Q: The surface this nanobody covers is a stretch of strands, a short helix and nearby loops on a phage head-tail adaptor from Lacticaseibacillus.

The target is: MNDWSEDVTLVDSVIVPDEYGNQVPTETHRVVQASKREIAMNEFYTAAQAGIRPAVELIIHTFEYEGEQVMIYKGQRYSLIRTYQRNDDELEIYLEQKVSDDGN

The starting binder is: EVQLLESGGGEVQPGGSLRLSCAASGFTFSDYWMSWYRQAPGKQREWVSAIKYDGRAYYAESVKGRFTISRDNAKNTLYLQMSSLRAEDTAVYYCASEPLQIIPVPGDPRWYWGQGTLVTVKP

The predicted pose of the binder on its target:
Amino acid sequence: MNDWSEDVTLVDSVIVPDEYGNQVPTETHRVVQASKREIAMNEFYTAAQAGIRPAVELIIHTFEYEGEQVMIYKGQRYSLIRTYQRNDDELEIYLEQKVSDDGN
Amino acid sequence: EVQLLESGGGEVQPGGSLRLSCAASGFTFSDYWMSWYRQAPGKQREWVSAIKYDGRAYYAESVKGRFTISRDNAKNTLYLQMSSLRAEDTAVYYCASEPLQIIPVPGDPRWYWGQGTLVTVKP
Repeated sequence: MNDWSEDVTLVDSVIVPDEYGNQVPTETHRVVQASKREIAMNEFYTAAQAGIRPAVELIIHTFEYEGEQVMIYKGQRYSLIRTYQRNDDELEIYLEQKVSDDGN
Repeated sequence: EVQLLESGGGEVQPGGSLRLSCAASGFTFSDYWMSWYRQAPGKQREWVSAIKYDGRAYYAESVKGRFTISRDNAKNTLYLQMSSLRAEDTAVYYCASEPLQIIPVPGDPRWYWGQGTLVTVKP
């Protein structure tokens, strides 16, 4: 059962005019509620064989997802590997852990 | 200060109808996605419906066709029209707001929640 106790930031961009009228790509953030699911060892091993460094699987409400490719979770940026809709309300998101210079 | 105040809960017979309202203040209501959640005793809070700033509406499968979410941006009010109510709809209903931030100047990223209004559908 999902507990919705985590926050994840969905990152996208929009075009916004600056003070001179130039159209500037500008980052947007939406903080949404999520539930965490541990990645099973078999699933982790399979992702590693594909050259992906999986770290986090989260569940968010399906309506929240608008095609974002980047997430922030616990202060770290992740690339979205894939989504999987579990049911009418729940969307699994699979995040690739970026290799951090400092490990966090 | 952000405030979300729900009203319109009460007791109703199966098959009946209620309209919930959520009065919002302390933020630019028209910029926010708004949602209804509910929590029955002993159960986890569950999502019911959401409406985006442009009027797009979304519903949990359990309430599709029976509930209608709407907003009046001039009155800073979110609504949930509930019909064909069933015993399993009994819960405290909460209004929530979801912010959108445009970086680099972070706004307040927090979701805000109301205190809830009780809906009881008699067995």

How should I read the comparisons?

A: The complexes are modeled and the binding outcomes predicted from them, so neither is measured. Each round is compared with the parent, the best design so far. Numbering runs sequentially along each chain, not by an antibody scheme.

Q: In the binder's CDR3, W111 rests on target V32 and hydrogen-bonds to the V31 backbone. Would the W111I variant bind more weakly than the parent, or more strongly?

A: More weakly, by prediction. No reliable pose emerges, but isoleucine lacks both the broad ring and its hydrogen-bond donor, which may explain the loss.

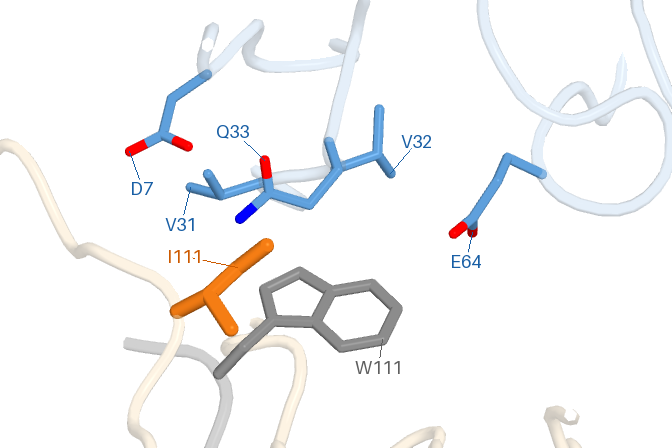
W111I near target V31, V32 and Q33, with the old side chain gray, the new one orange and target residues blue. The close-ups each come from a single predicted structure, whose polar contacts are dashed; a bond that most other predictions lack is treated as absent in the text.

Q: E98, also in CDR3, forms a salt bridge with target R30 but lies near the like-charged E64. Is binding preserved, improved or reduced following E98G?

A: Greatly reduced in the prediction, with the pose uncertain. Glycine probably leaves a gap, giving up the salt bridge and offering nothing in exchange.

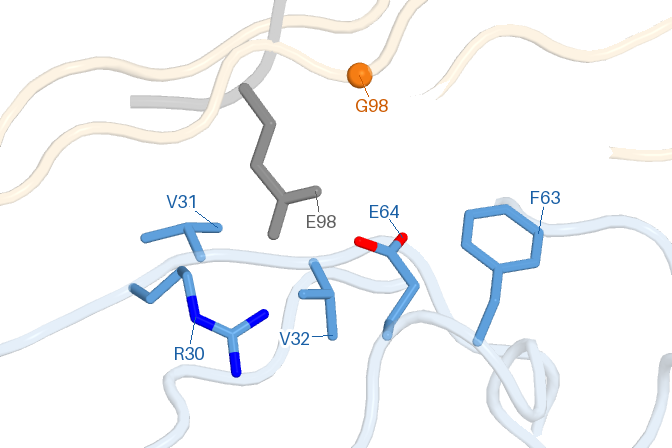
E98G beside target R30, F63 and E64.

Q: K52 in CDR2 pairs with target E66 and hydrogen-bonds to the F63 backbone. Does K52D strengthen binding?

A: No, predicted binding gets far weaker, and the binder cannot be placed with confidence. Aspartate cannot donate that hydrogen bond and presumably repels E66.

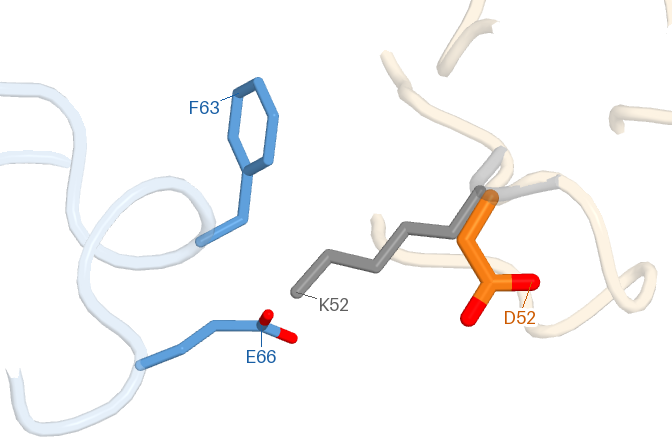
K52D laid onto the parent's pose, beside target F63 and E66.

Q: L100 in CDR3 leans against target R30. Would L100Y bind more weakly or more strongly?

A: More strongly, the model predicts, so it becomes the parent. The tyrosine has no steady partner here. Binder K52 gains packing against target F63, while binder I103 and W113 lose some of theirs. These contacts do not clearly explain the gain.

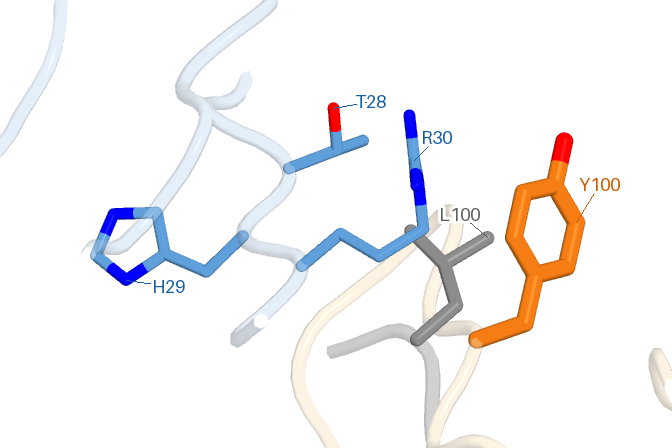
L100Y beside target T28, H29 and R30.

Q: A50 in CDR2 touches target F63, and binder E98 still pairs with target R30. How does binding fare following A50T/E98D?

A: It is predicted to fall sharply, with no dependable pose. Threonine may crowd F63, or the shorter aspartate may reach R30 poorly, but the effects cannot be separated.

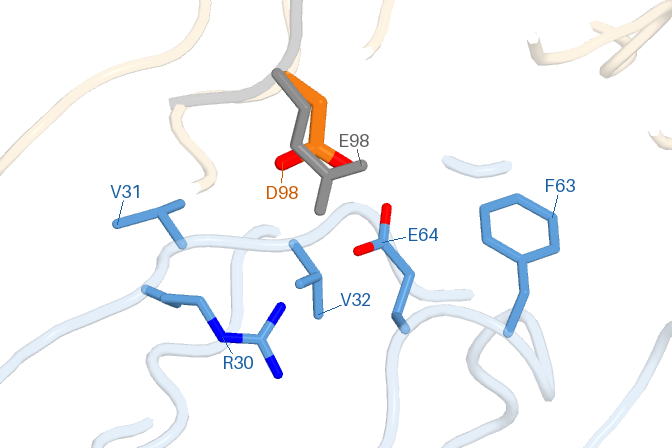
E98D beside target R30, F63 and E64.

Q: Does E98Y alone strengthen binding, replacing the acid near target R30 and E64 with a ring?

A: No, computed binding gets far weaker, and the pose is unresolved. The salt bridge is forfeited, and in this parent the loop may be unable to seat the ring.

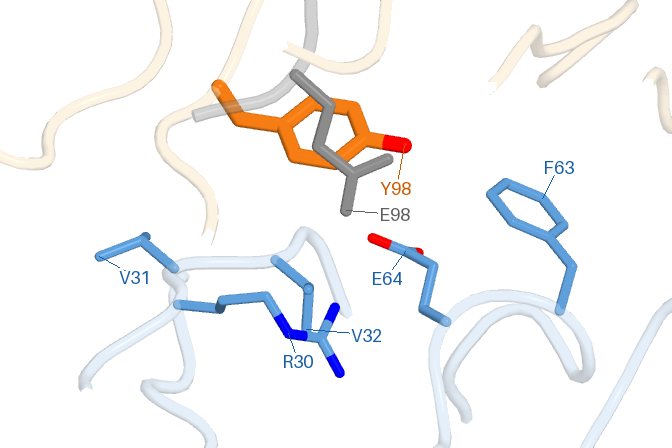
E98Y beside target R30, V32, F63 and E64.

Q: W33 in CDR1 lies against target R30, F63 and E66, and Y58 in CDR2 also meets F63. Would W33Q/Y58W be weaker or stronger than the parent?

A: Weaker, by prediction, and the pose shifts. Both new residues touch target F63, and binder Q33 hydrogen-bonds to target E64, but position 33 no longer covers R30 or E66. That lost coverage is a plausible cause, though the bulkier W58 could contribute.

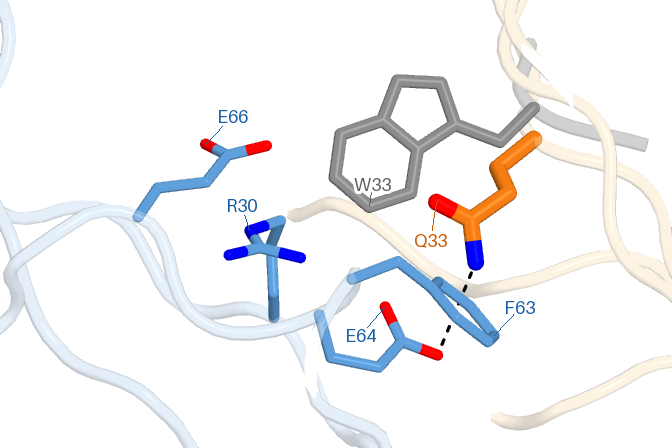
W33Q among target R30, F63, E64 and E66.

Q: Y53 in CDR2 has no steady contact, and P104 in CDR3 only grazes target T26 and E27. Is binding preserved, improved or reduced following Y53T/P104N?

A: Improved in the model, so both join L100Y in the parent. T53 also lacks a steady partner, and N104 just brushes target E27 and H29. The contacts offer no explanation, and neither mutation can be credited alone.

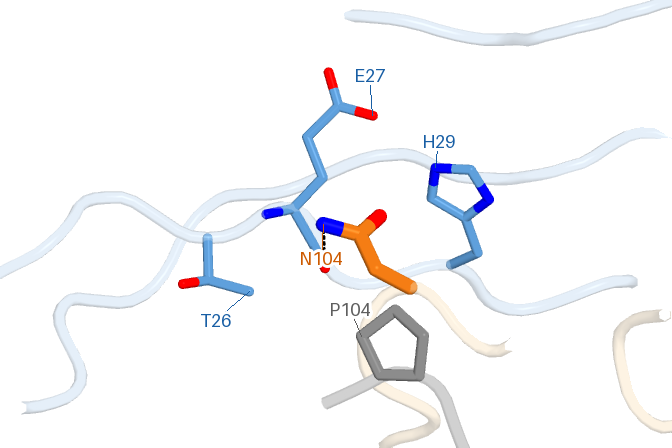
P104N near target T26, E27 and H29.

Q: In this parent, binder Y100 lies against target R30 and E66 and hydrogen-bonds to the latter, while binder A50 still meets target F63. Does A50V/Y100R strengthen binding?

A: No, it is expected to get much weaker. V50 keeps the F63 contact, but R100 loses the tyrosine's contacts and brings a positive charge near R30. A salt bridge from binder K64 to target D88 also goes. Repulsion is a likely factor, although valine's bulk may matter too.

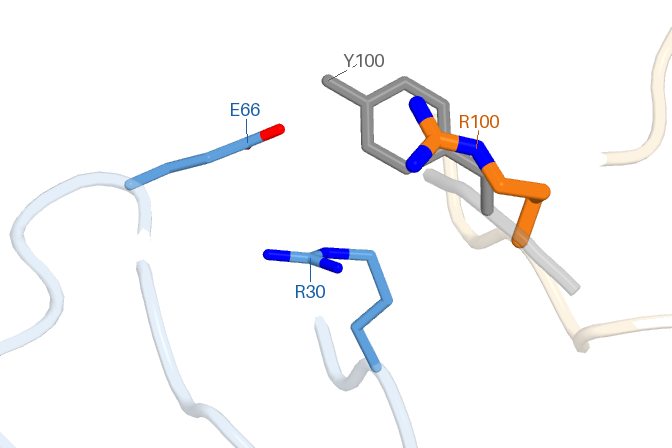
Y100R beside target R30 and E66.

Q: Binder E98 now sits near target E64 without its salt bridge, and neighboring P99 hardly reaches target R30. Would E98Y/P99G bind more weakly or more strongly?

A: More strongly, by prediction, and both are carried forward. Y98 nestles against target V32, F63 and E64 and hydrogen-bonds to E64. G99 makes a backbone hydrogen bond with target V31, while binder W111 loses its own bond to V31.

Unlike proline, glycine has a backbone NH and bends freely, so it may let the loop seat a tyrosine that fares badly in round six. That is an inference, since the parent now also carries Y53T/P104N.

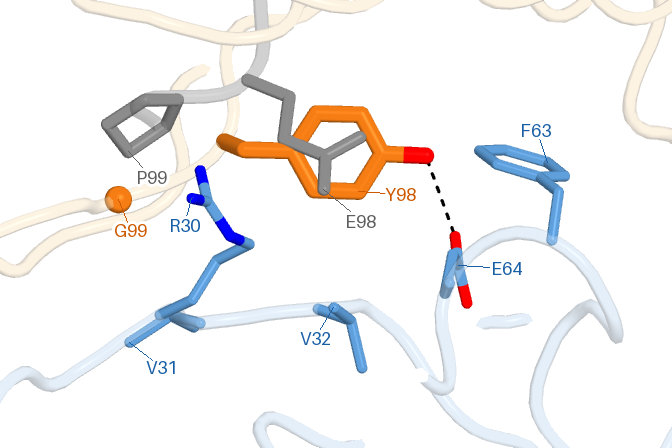
E98Y/P99G beside target R30, V31, V32, F63 and E64.

Q: Binder K52 still holds target E66 and the F63 backbone, and also presses against F63. Is binding preserved, improved or reduced following K52E?

A: Heavily reduced in the prediction, with no trustworthy pose. Both acids fare badly here despite their different lengths, which suggests that the trouble is negative charge facing E66.

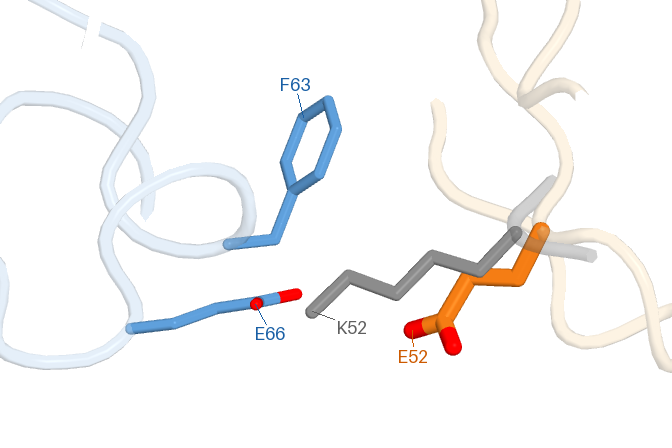
K52E beside target F63 and E66.

Q: Binder W33 now covers target R30, E64 and E66, and Q101 in CDR3 pairs backbone to backbone with target H29. Does W33Q/Q101N strengthen binding?

A: No, modeled binding gets far weaker, and the placement is uncertain. Asparagine could in principle keep a backbone bond, so suspicion falls on losing the tryptophan, though this round does not isolate it.

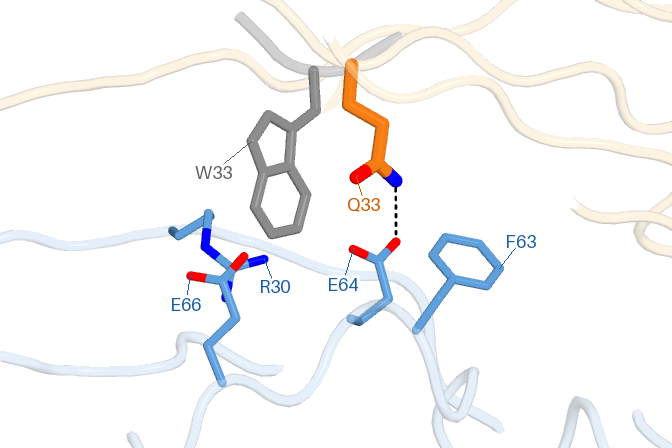
W33Q beside target R30, F63, E64 and E66.

Q: With binder W33 on that same patch and A50 against target F63, would W33D/A50F be weaker or stronger?

A: Far weaker, the model suggests, without settling on a pose. Aspartate would put an acid near target E64 and E66, and phenylalanine may not fit where alanine does. Either could be responsible.

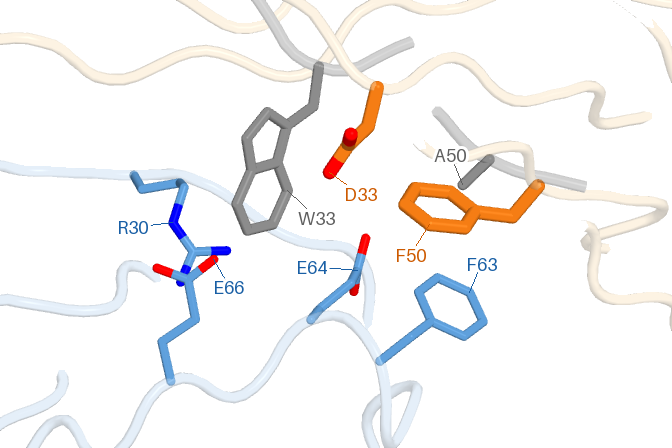
W33D/A50F beside target R30, F63, E64 and E66.

Q: Binder Y98 contacts target V32, F63 and E64. What happens to binding following Y98V?

A: It is predicted to drop steeply. Valine only skims target V31 and E64, and binder Y37, Y100 and I102 each lose a contact. A small hydrophobic group apparently cannot replace tyrosine's reach and hydroxyl.

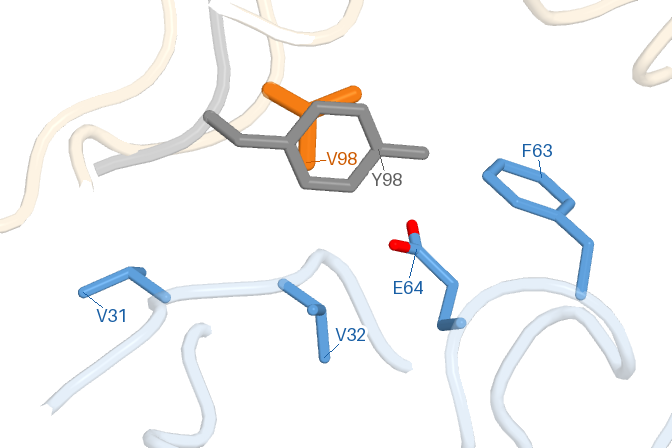
Y98V beside target V31, V32, F63 and E64.

Q: P109 in CDR3 makes only glancing contact with target V31. Does P109D strengthen binding?

A: No, predicted binding stays about the same, so the parent is kept. Aspartate touches V31 just as lightly, and binder Q44 picks up target M1. Position 109 seems peripheral enough to tolerate a charge.

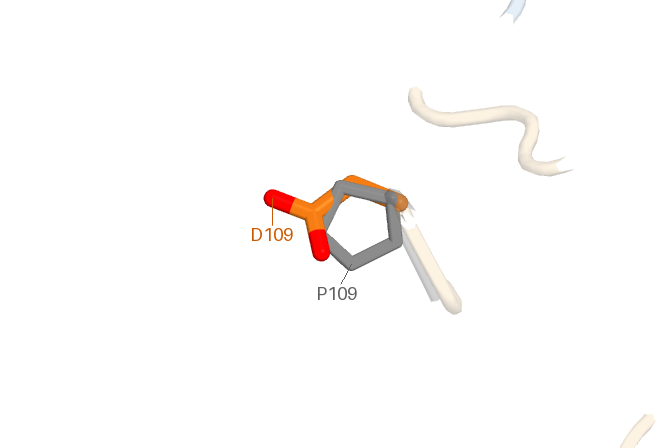
P109D, with no target residue close enough to be drawn.

Q: Binder G99 bonds to the backbone of target V31, and binder Y100 rests on target T28 and R30. Would G99F/Y100E bind more weakly or more strongly?

A: Much more weakly, by prediction. Both positions keep those contacts, and only the packing of binder I102 on target T28 is lost, so the contacts explain little. Reduced flexibility at 99 or the missing ring at 100 might contribute.

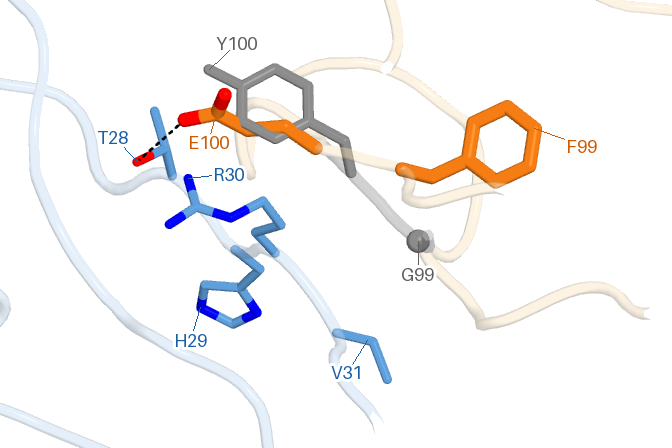
G99F/Y100E beside target T28, H29, R30 and V31.

Q: Which design ranks best overall?

A: The one from round ten, carrying Y53T/E98Y/P99G/L100Y/P104N. It has a confidently modeled interface and is predicted to bind far better than the start.

Its sequence is: EVQLLESGGGEVQPGGSLRLSCAASGFTFSDYWMSWYRQAPGKQREWVSAIKTDGRAYYAESVKGRFTISRDNAKNTLYLQMSSLRAEDTAVYYCASYGYQIINVPGDPRWYWGQGTLVTVKP

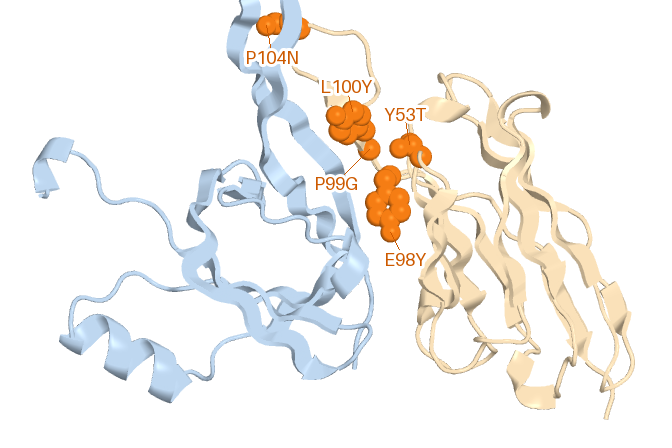
The whole final complex, with the target pale blue, the binder pale orange and side chains that differ from the start as orange spheres.

Q: So what does this target want from a binder?

A: The predictions favor a CDR3 that pairs with the target's strand, the backbones of binder G99, Q101 and I103 bonding to target V31, H29 and E27. They favor tyrosine at 98 together with glycine at 99, tyrosine at 100, and tryptophan at 111 over target V31 to Q33. Binder T53 and N104 are favored as a pair, for unclear reasons.

Around the target's helix, they favor a broad aromatic at binder position 33, lysine at 52 facing target E66, and probably a small residue at 50, though 33 and 50 change only alongside other mutations. Binder W47 and Y58 help enclose target F63, while binder Y37 and W47 cover target H61.

They disfavor acids at 52, glycine or valine at 98, and isoleucine at 111. Less certainly, they also disfavor trading the rings at 33 and 100 for polar or charged side chains.